# Mutating a Minibinder Against a DUF3024 Domain-Containing Protein

The target is a bacterial DUF3024 domain-containing protein.

Target sequence: MLTQQRADQLIKLAKEALARECVTWQENQRQEEMVIAVEDRGMQFLFSMKRNPHEITAQLRTRDRHIPLARIDNAAQHVNPDGNVLRGPHLHWYREGEGLAWAEAIDWYDVARPMDTLVKFLDLIGTRFPAGLQEALL

Starting binder: QLNSGLSAEFFEEVANFIDIVIGFLSGDGTRYKDPDGNIIIFPTQQARADYFAENPEAAVFLLEQLLEQDDLFETDREVAEEFLREFRQ

Every structure and every change in binding described here is computed, not measured.

## Design 1: Ile20 to Asp, Thr44 to Ser, Gln45 to Pro

The binder's Ile20, in helix 1, rests against target Gln59, Arg61 and Pro68, while its Thr44 and Gln45 graze target Gly97 and Glu98. Mutating them to Asp, Ser and Pro is expected to lower affinity sharply, so the starting design remains the incumbent. Asp20 makes only faint contact, and binder Asn16 loses its hydrogen bond to the backbone of target Arg65. A carboxylate may suit this partly nonpolar spot poorly, though the mutations are not tested separately.

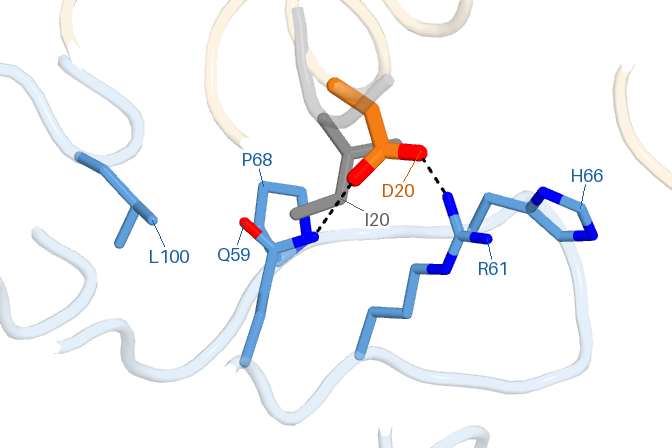
Ile20 to Asp, with the old side chain gray, the new one orange, and target residues including Gln59, Arg61 and Pro68 blue. Only one of the repeated predictions is pictured each time, with dashes for its possible hydrogen bonds; the text counts only contacts that most of the models share.

## Design 2: Asp19 to Glu, Ile20 to Lys

Binder Ile20 changes again, now alongside Asp19, which brushes target Pro68 and Leu100. For binding, the pair is predicted to be highly detrimental. Glu19 gains a hydrogen bond to the Leu100 backbone, but Lys20 puts positive charge beside target Arg61, and that repulsion probably outweighs the gain.

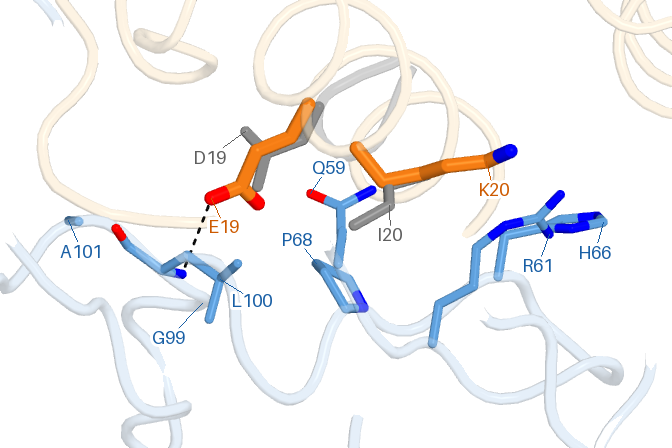
Ile20 to Lys and Asp19 to Glu, with target Arg61, Pro68 and Leu100.

## Design 3: Phe17 to Tyr, Ile20 to Ala, Gln45 to Asn

Binder Phe17 lies against target His66, Ile20 against Gln59, Arg61 and Pro68, and Gln45 near Glu98. The triple mutant is modelled to grip the target more tightly and becomes the incumbent.

Tyr17 keeps the His66 contact, and Asn45 settles against Glu98. Ala20 still touches Pro68 and retains a backbone hydrogen bond to Gln59. Binder Asp19 now also meets Pro68 and bonds to the backbone of target Leu100. A small, uncharged residue at position 20 may let the helix seat better, but the credit belongs to the set.

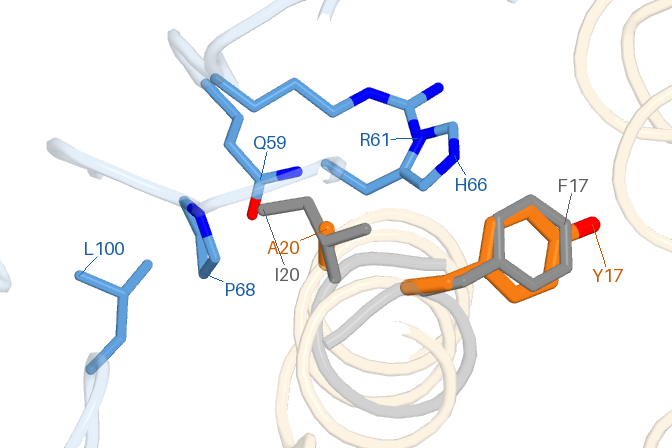
Ile20 to Ala and Phe17 to Tyr, with target Gln59, His66 and Pro68.

## Design 4: Asp19 to Asn, Phe24 to Leu

Binder Asp19 engages target Pro68 and Leu100, while Phe24 spreads over target Arg30 and the strand residues Ser48, Met49, Lys50, Thr57 and Gln59. These mutations are expected to lower affinity greatly. Leu24 reaches just Ser48 and Gln59, and Asn19 loses the bond to Leu100. Leucine is hydrophobic, but it apparently cannot cover the surface as a flat ring does.

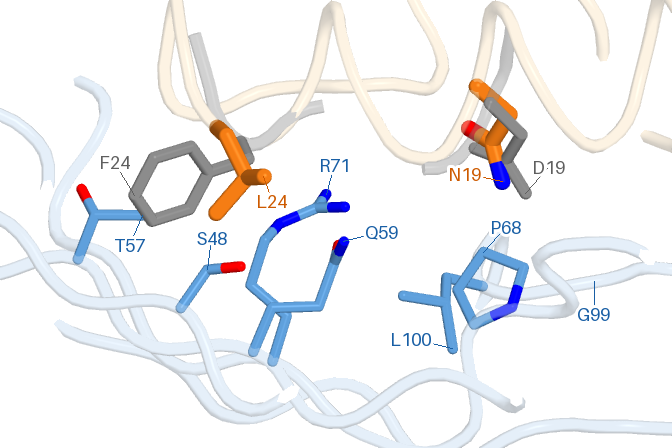
Phe24 to Leu and Asp19 to Asn, with target Ser48, Gln59, Pro68 and Leu100.

## Design 5: Val21 to Asp

Binder Val21, in helix 1, only skims target Arg61. For binding, Asp here is predicted to be strongly detrimental. It finds no lasting partner on the target, despite the nearby arginine, and binder Asn16 loses its bond to target Arg65. Valine may support the binder's own packing, which a charge would disturb.

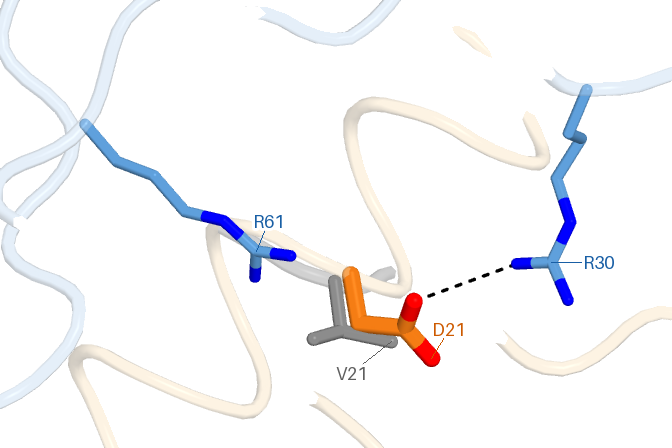
Val21 to Asp, with target Arg30 and Arg61.

## Design 6: Glu9 to Gln, Phe24 to Val

Binder Glu9 has no stable target contact, whereas Phe24 covers the target's strands. The Gln9 and Val24 form is modelled to grip far less tightly. Val24 gives up target Met49 and Lys50, and binder Asp19 and Ala20 both leave target Pro68. A short, branched side chain probably underfills the site and shifts the helix.

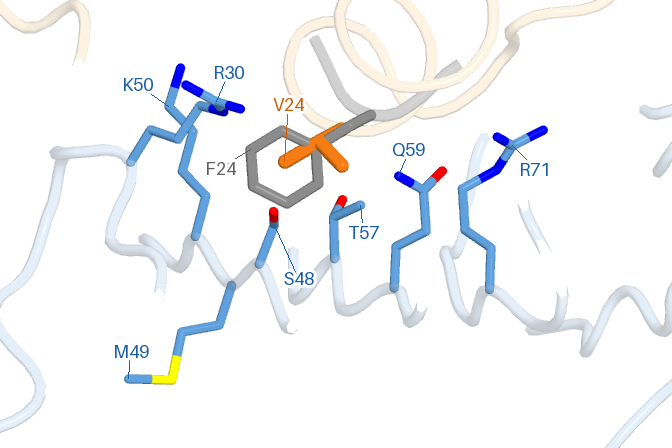
Phe24 to Val, with target Arg30, Ser48, Met49, Lys50, Thr57 and Gln59.

## Design 7: Phe24 to His

Here binder Phe24, on those same strands, is the only residue changed. His is expected to lower affinity substantially. It preserves most of the ring's contacts but loses target Gln59, and binder Phe73 slips off target Ser48. The site seems to need phenylalanine's size and hydrophobicity as well as its flatness.

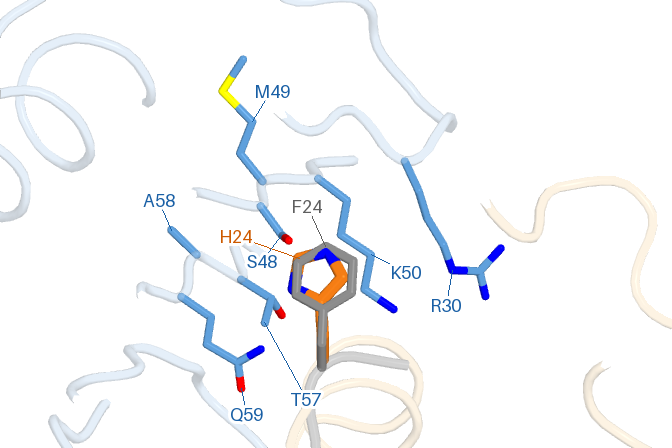
Phe24 to His, with target Ser48, Lys50, Thr57 and Gln59.

## Design 8: Tyr17 to Gln, Thr44 to His, Asn45 to Thr

In the incumbent, Tyr17 leans on target His66, and Thr44 and Asn45 on target Glu98. For binding, the combination is predicted to be detrimental. Gln17 hydrogen-bonds to His66 and His44 to the backbone of target Gly97, yet Thr45 makes little contact and binder Asp19 releases target Pro68 and Leu100. New hydrogen bonds must compete with water, and these may not repay the losses.

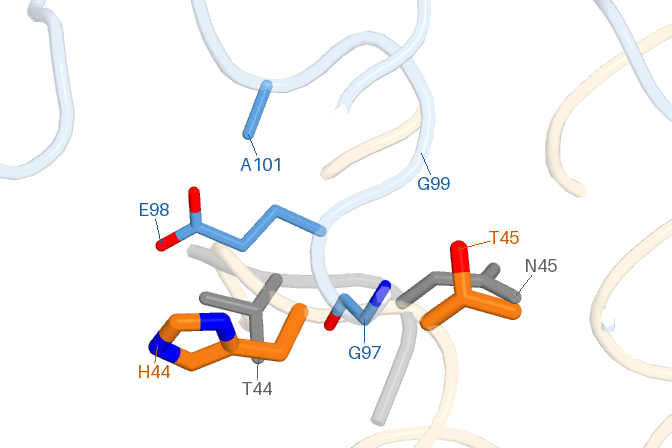
Asn45 to Thr and Thr44 to His, with target Gly97, Glu98 and Gly99.

## Design 9: Gly27 to Glu

Gly27 sits in a binder loop, in light contact with target Arg71, Asp73 and Ala75. The Glu27 form is computed to hold the target much less tightly. Glu27 merely grazes Ala75, and binder Asn16 and Asp19 lose their hydrogen bonds to the target backbone. The loop may need glycine's flexibility or its lack of bulk.

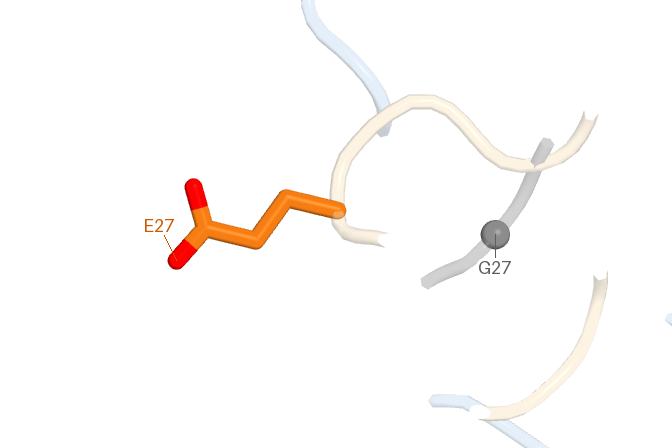
Gly27 to Glu, with the old binder laid onto the new pose and no target residue near enough to draw.

## Design 10: Asn16 to Tyr, Ala20 to Leu, Phe24 to Asn

Along one face of binder helix 1, Asn16 contacts target Arg65, His66 and Ile67, Ala20 meets Gln59 and Pro68, and Phe24 covers the strands. These mutations are expected to lower affinity drastically. The binder cannot be placed reliably, so no new contacts are available to explain the result.

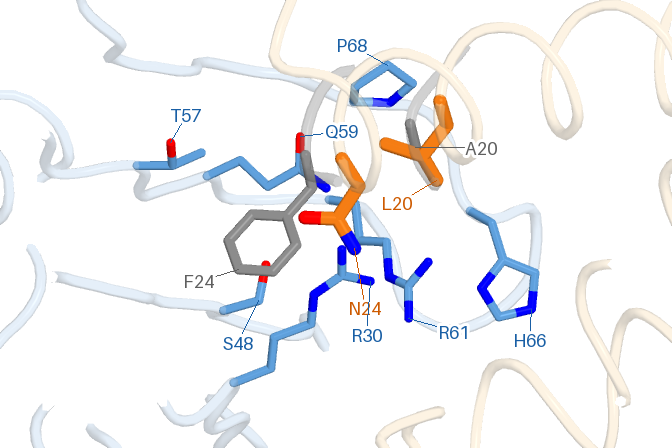
Phe24 to Asn and Ala20 to Leu, with target Ser48, Gln59 and Pro68.

## Design 11: Glu12 to Gln, Val21 to Trp, Phe24 to Ala

Binder Glu12 and Val21 lightly touch target Met1 and Arg61, respectively, in contrast to the broad footprint of Phe24. For binding, this trio is predicted to be severely detrimental. The binder's position is again uncertain. Removing the ring is a plausible cause, although the bulky tryptophan could contribute.

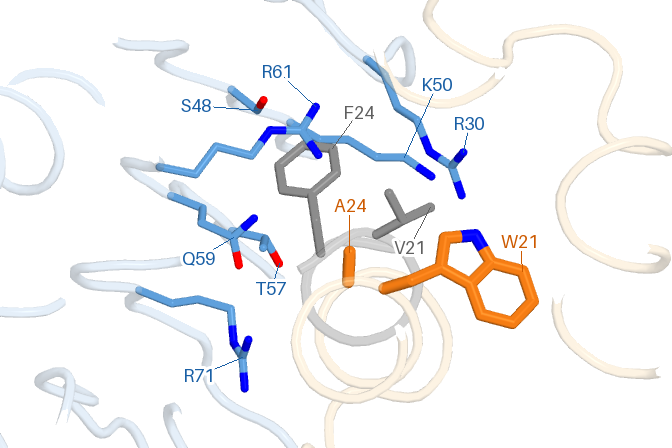
Phe24 to Ala and Val21 to Trp, with target Arg30, Ser48, Gln59 and Arg61.

## Design 12: Asp19 to Asn

Binder Asp19, which touches target Pro68 and bonds to the Leu100 backbone, now changes alone. The Asn19 form is modelled to grip less tightly. The hydrogen bond disappears, suggesting that a carboxylate is a better partner for this backbone than an amide. The loss is milder than in Design 4, which implies that Leu24 adds damage there.

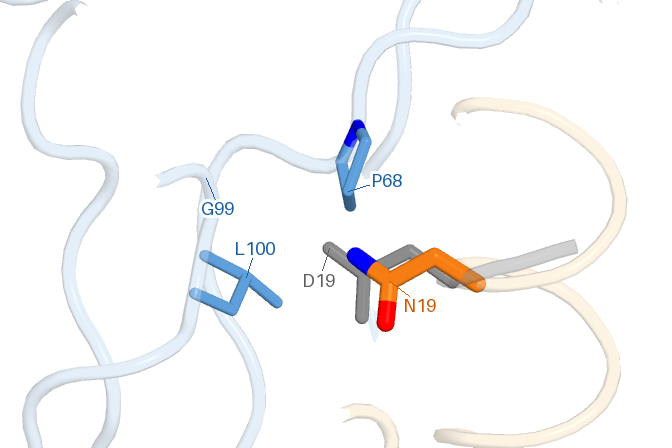
Asp19 to Asn, with target Pro68, Gly99 and Leu100.

## Design 13: Asp19 to Glu, Ile41 to Thr

Binder Asp19, against target Pro68 and Leu100, changes together with Ile41, a strand residue with no persistent target contact. The pair is expected to raise affinity, and this design becomes the incumbent.

Glu19 keeps the aspartate's contacts, and Thr41 stays off the interface. Binder Asn45 gains contact with target Gly97 and a bond to the Gly99 backbone, while binder Thr44 leaves target Glu98. The longer acid may ease the fit against this loop, though Thr41 could act indirectly. The result also points to Lys20 as the likelier problem in Design 2.

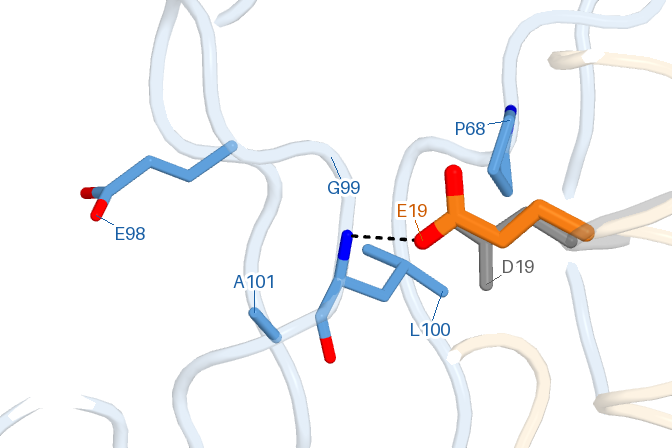
Asp19 to Glu, with target Pro68, Gly99 and Leu100.

## Design 14: Tyr17 to Asn, Glu19 to Tyr

Binder Tyr17 rests on target His66, and Glu19 engages target Pro68 and Leu100. For binding, these mutations are predicted to be very detrimental. Tyr19 bonds to the backbones of target Leu100 and Ala101, but Asn17 scarcely reaches His66, and binder Gly23 loses its backbone bond to target Arg71. Losing the ring at 17, the acid at 19, or both may be responsible.

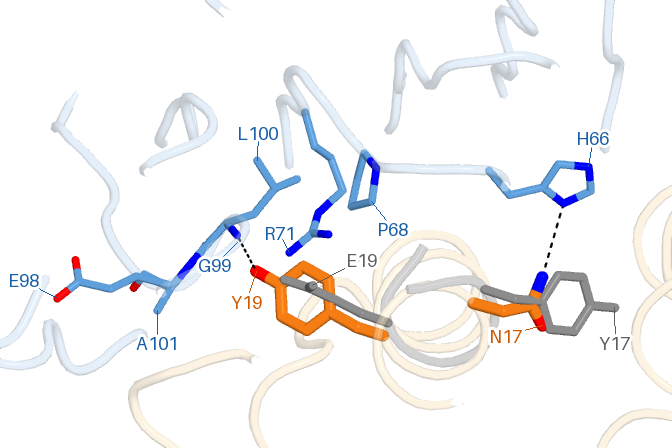
Glu19 to Tyr and Tyr17 to Asn, with target His66, Arg71, Leu100 and Ala101.

## Design 15: Gln69 to Asp

Gln69, in a binder loop, makes glancing contact with target Arg30. The Asp69 form is computed to grip more tightly and becomes the incumbent. Asp69 forms a salt bridge with Arg30, while binder Asp71 trades its own salt bridge to that arginine for a backbone hydrogen bond. The new charge is probably better placed to pair with Arg30.

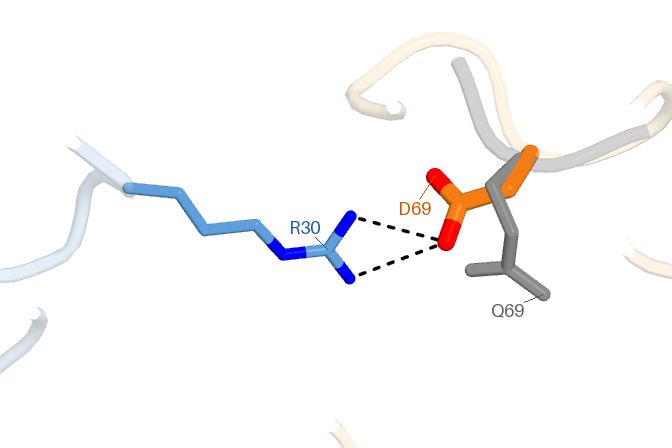
Gln69 to Asp, with target Arg30.

## Design 16: Phe73 to Val, Asp76 to Ser

Binder Phe73 lies across target Arg30, Gln31, Glu32 and Ser48. Binder Asp76 forms a salt bridge with target Arg61 but sits near the like-charged Glu32. The mutations are expected to leave affinity roughly intact, and the incumbent stays. Val73 keeps the ring's contacts except Ser48, while Ser76 hardly engages the target. Lost attraction and relieved repulsion may cancel.

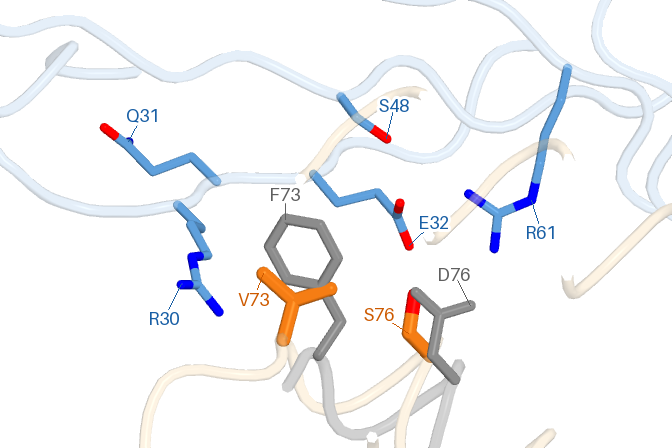
Phe73 to Val and Asp76 to Ser, with target Arg30, Glu32, Ser48 and Arg61.

## The resulting binder

Design 15 is the best overall, with a confidently modelled interface and far better predicted binding than the start. It carries Phe17 to Tyr, Asp19 to Glu, Ile20 to Ala, Ile41 to Thr, Gln45 to Asn and Gln69 to Asp.

Final binder: QLNSGLSAEFFEEVANYIEAVIGFLSGDGTRYKDPDGNIITFPTNQARADYFAENPEAAVFLLEQLLEDDDLFETDREVAEEFLREFRQ

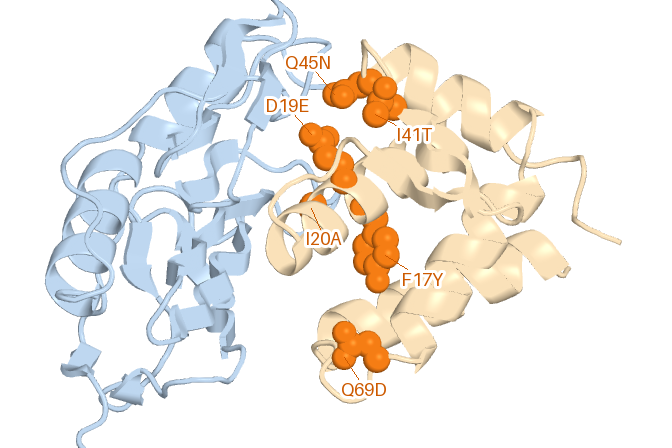
The final complex, with the target pale blue, the binder pale orange, and side chains that differ from the start as orange spheres.

## What this target wants

The predictions favor an interface built on binder helix 1, with Phe24 covering the target's strands from Ser48 to Lys50 and at Thr57 and Gln59. They favor an acid at binder position 19, facing the backbone of target Leu100, and another at 69, paired with target Arg30. They also support a small, uncharged residue at 20 beside target Pro68, an aromatic ring at 17 against target His66, and Asn at 45 along the target's Gly97 to Gly99 loop, although that evidence comes from combined mutations. Binder positions 73 and 76 appear more tolerant.

The predictions argue against replacing Phe24 with smaller or more polar residues, placing charge at 20, putting an acid at 21 or in place of Gly27, and neutralizing 19. They tend to favor keeping the whole helix seated over adding a hydrogen bond that costs contacts elsewhere.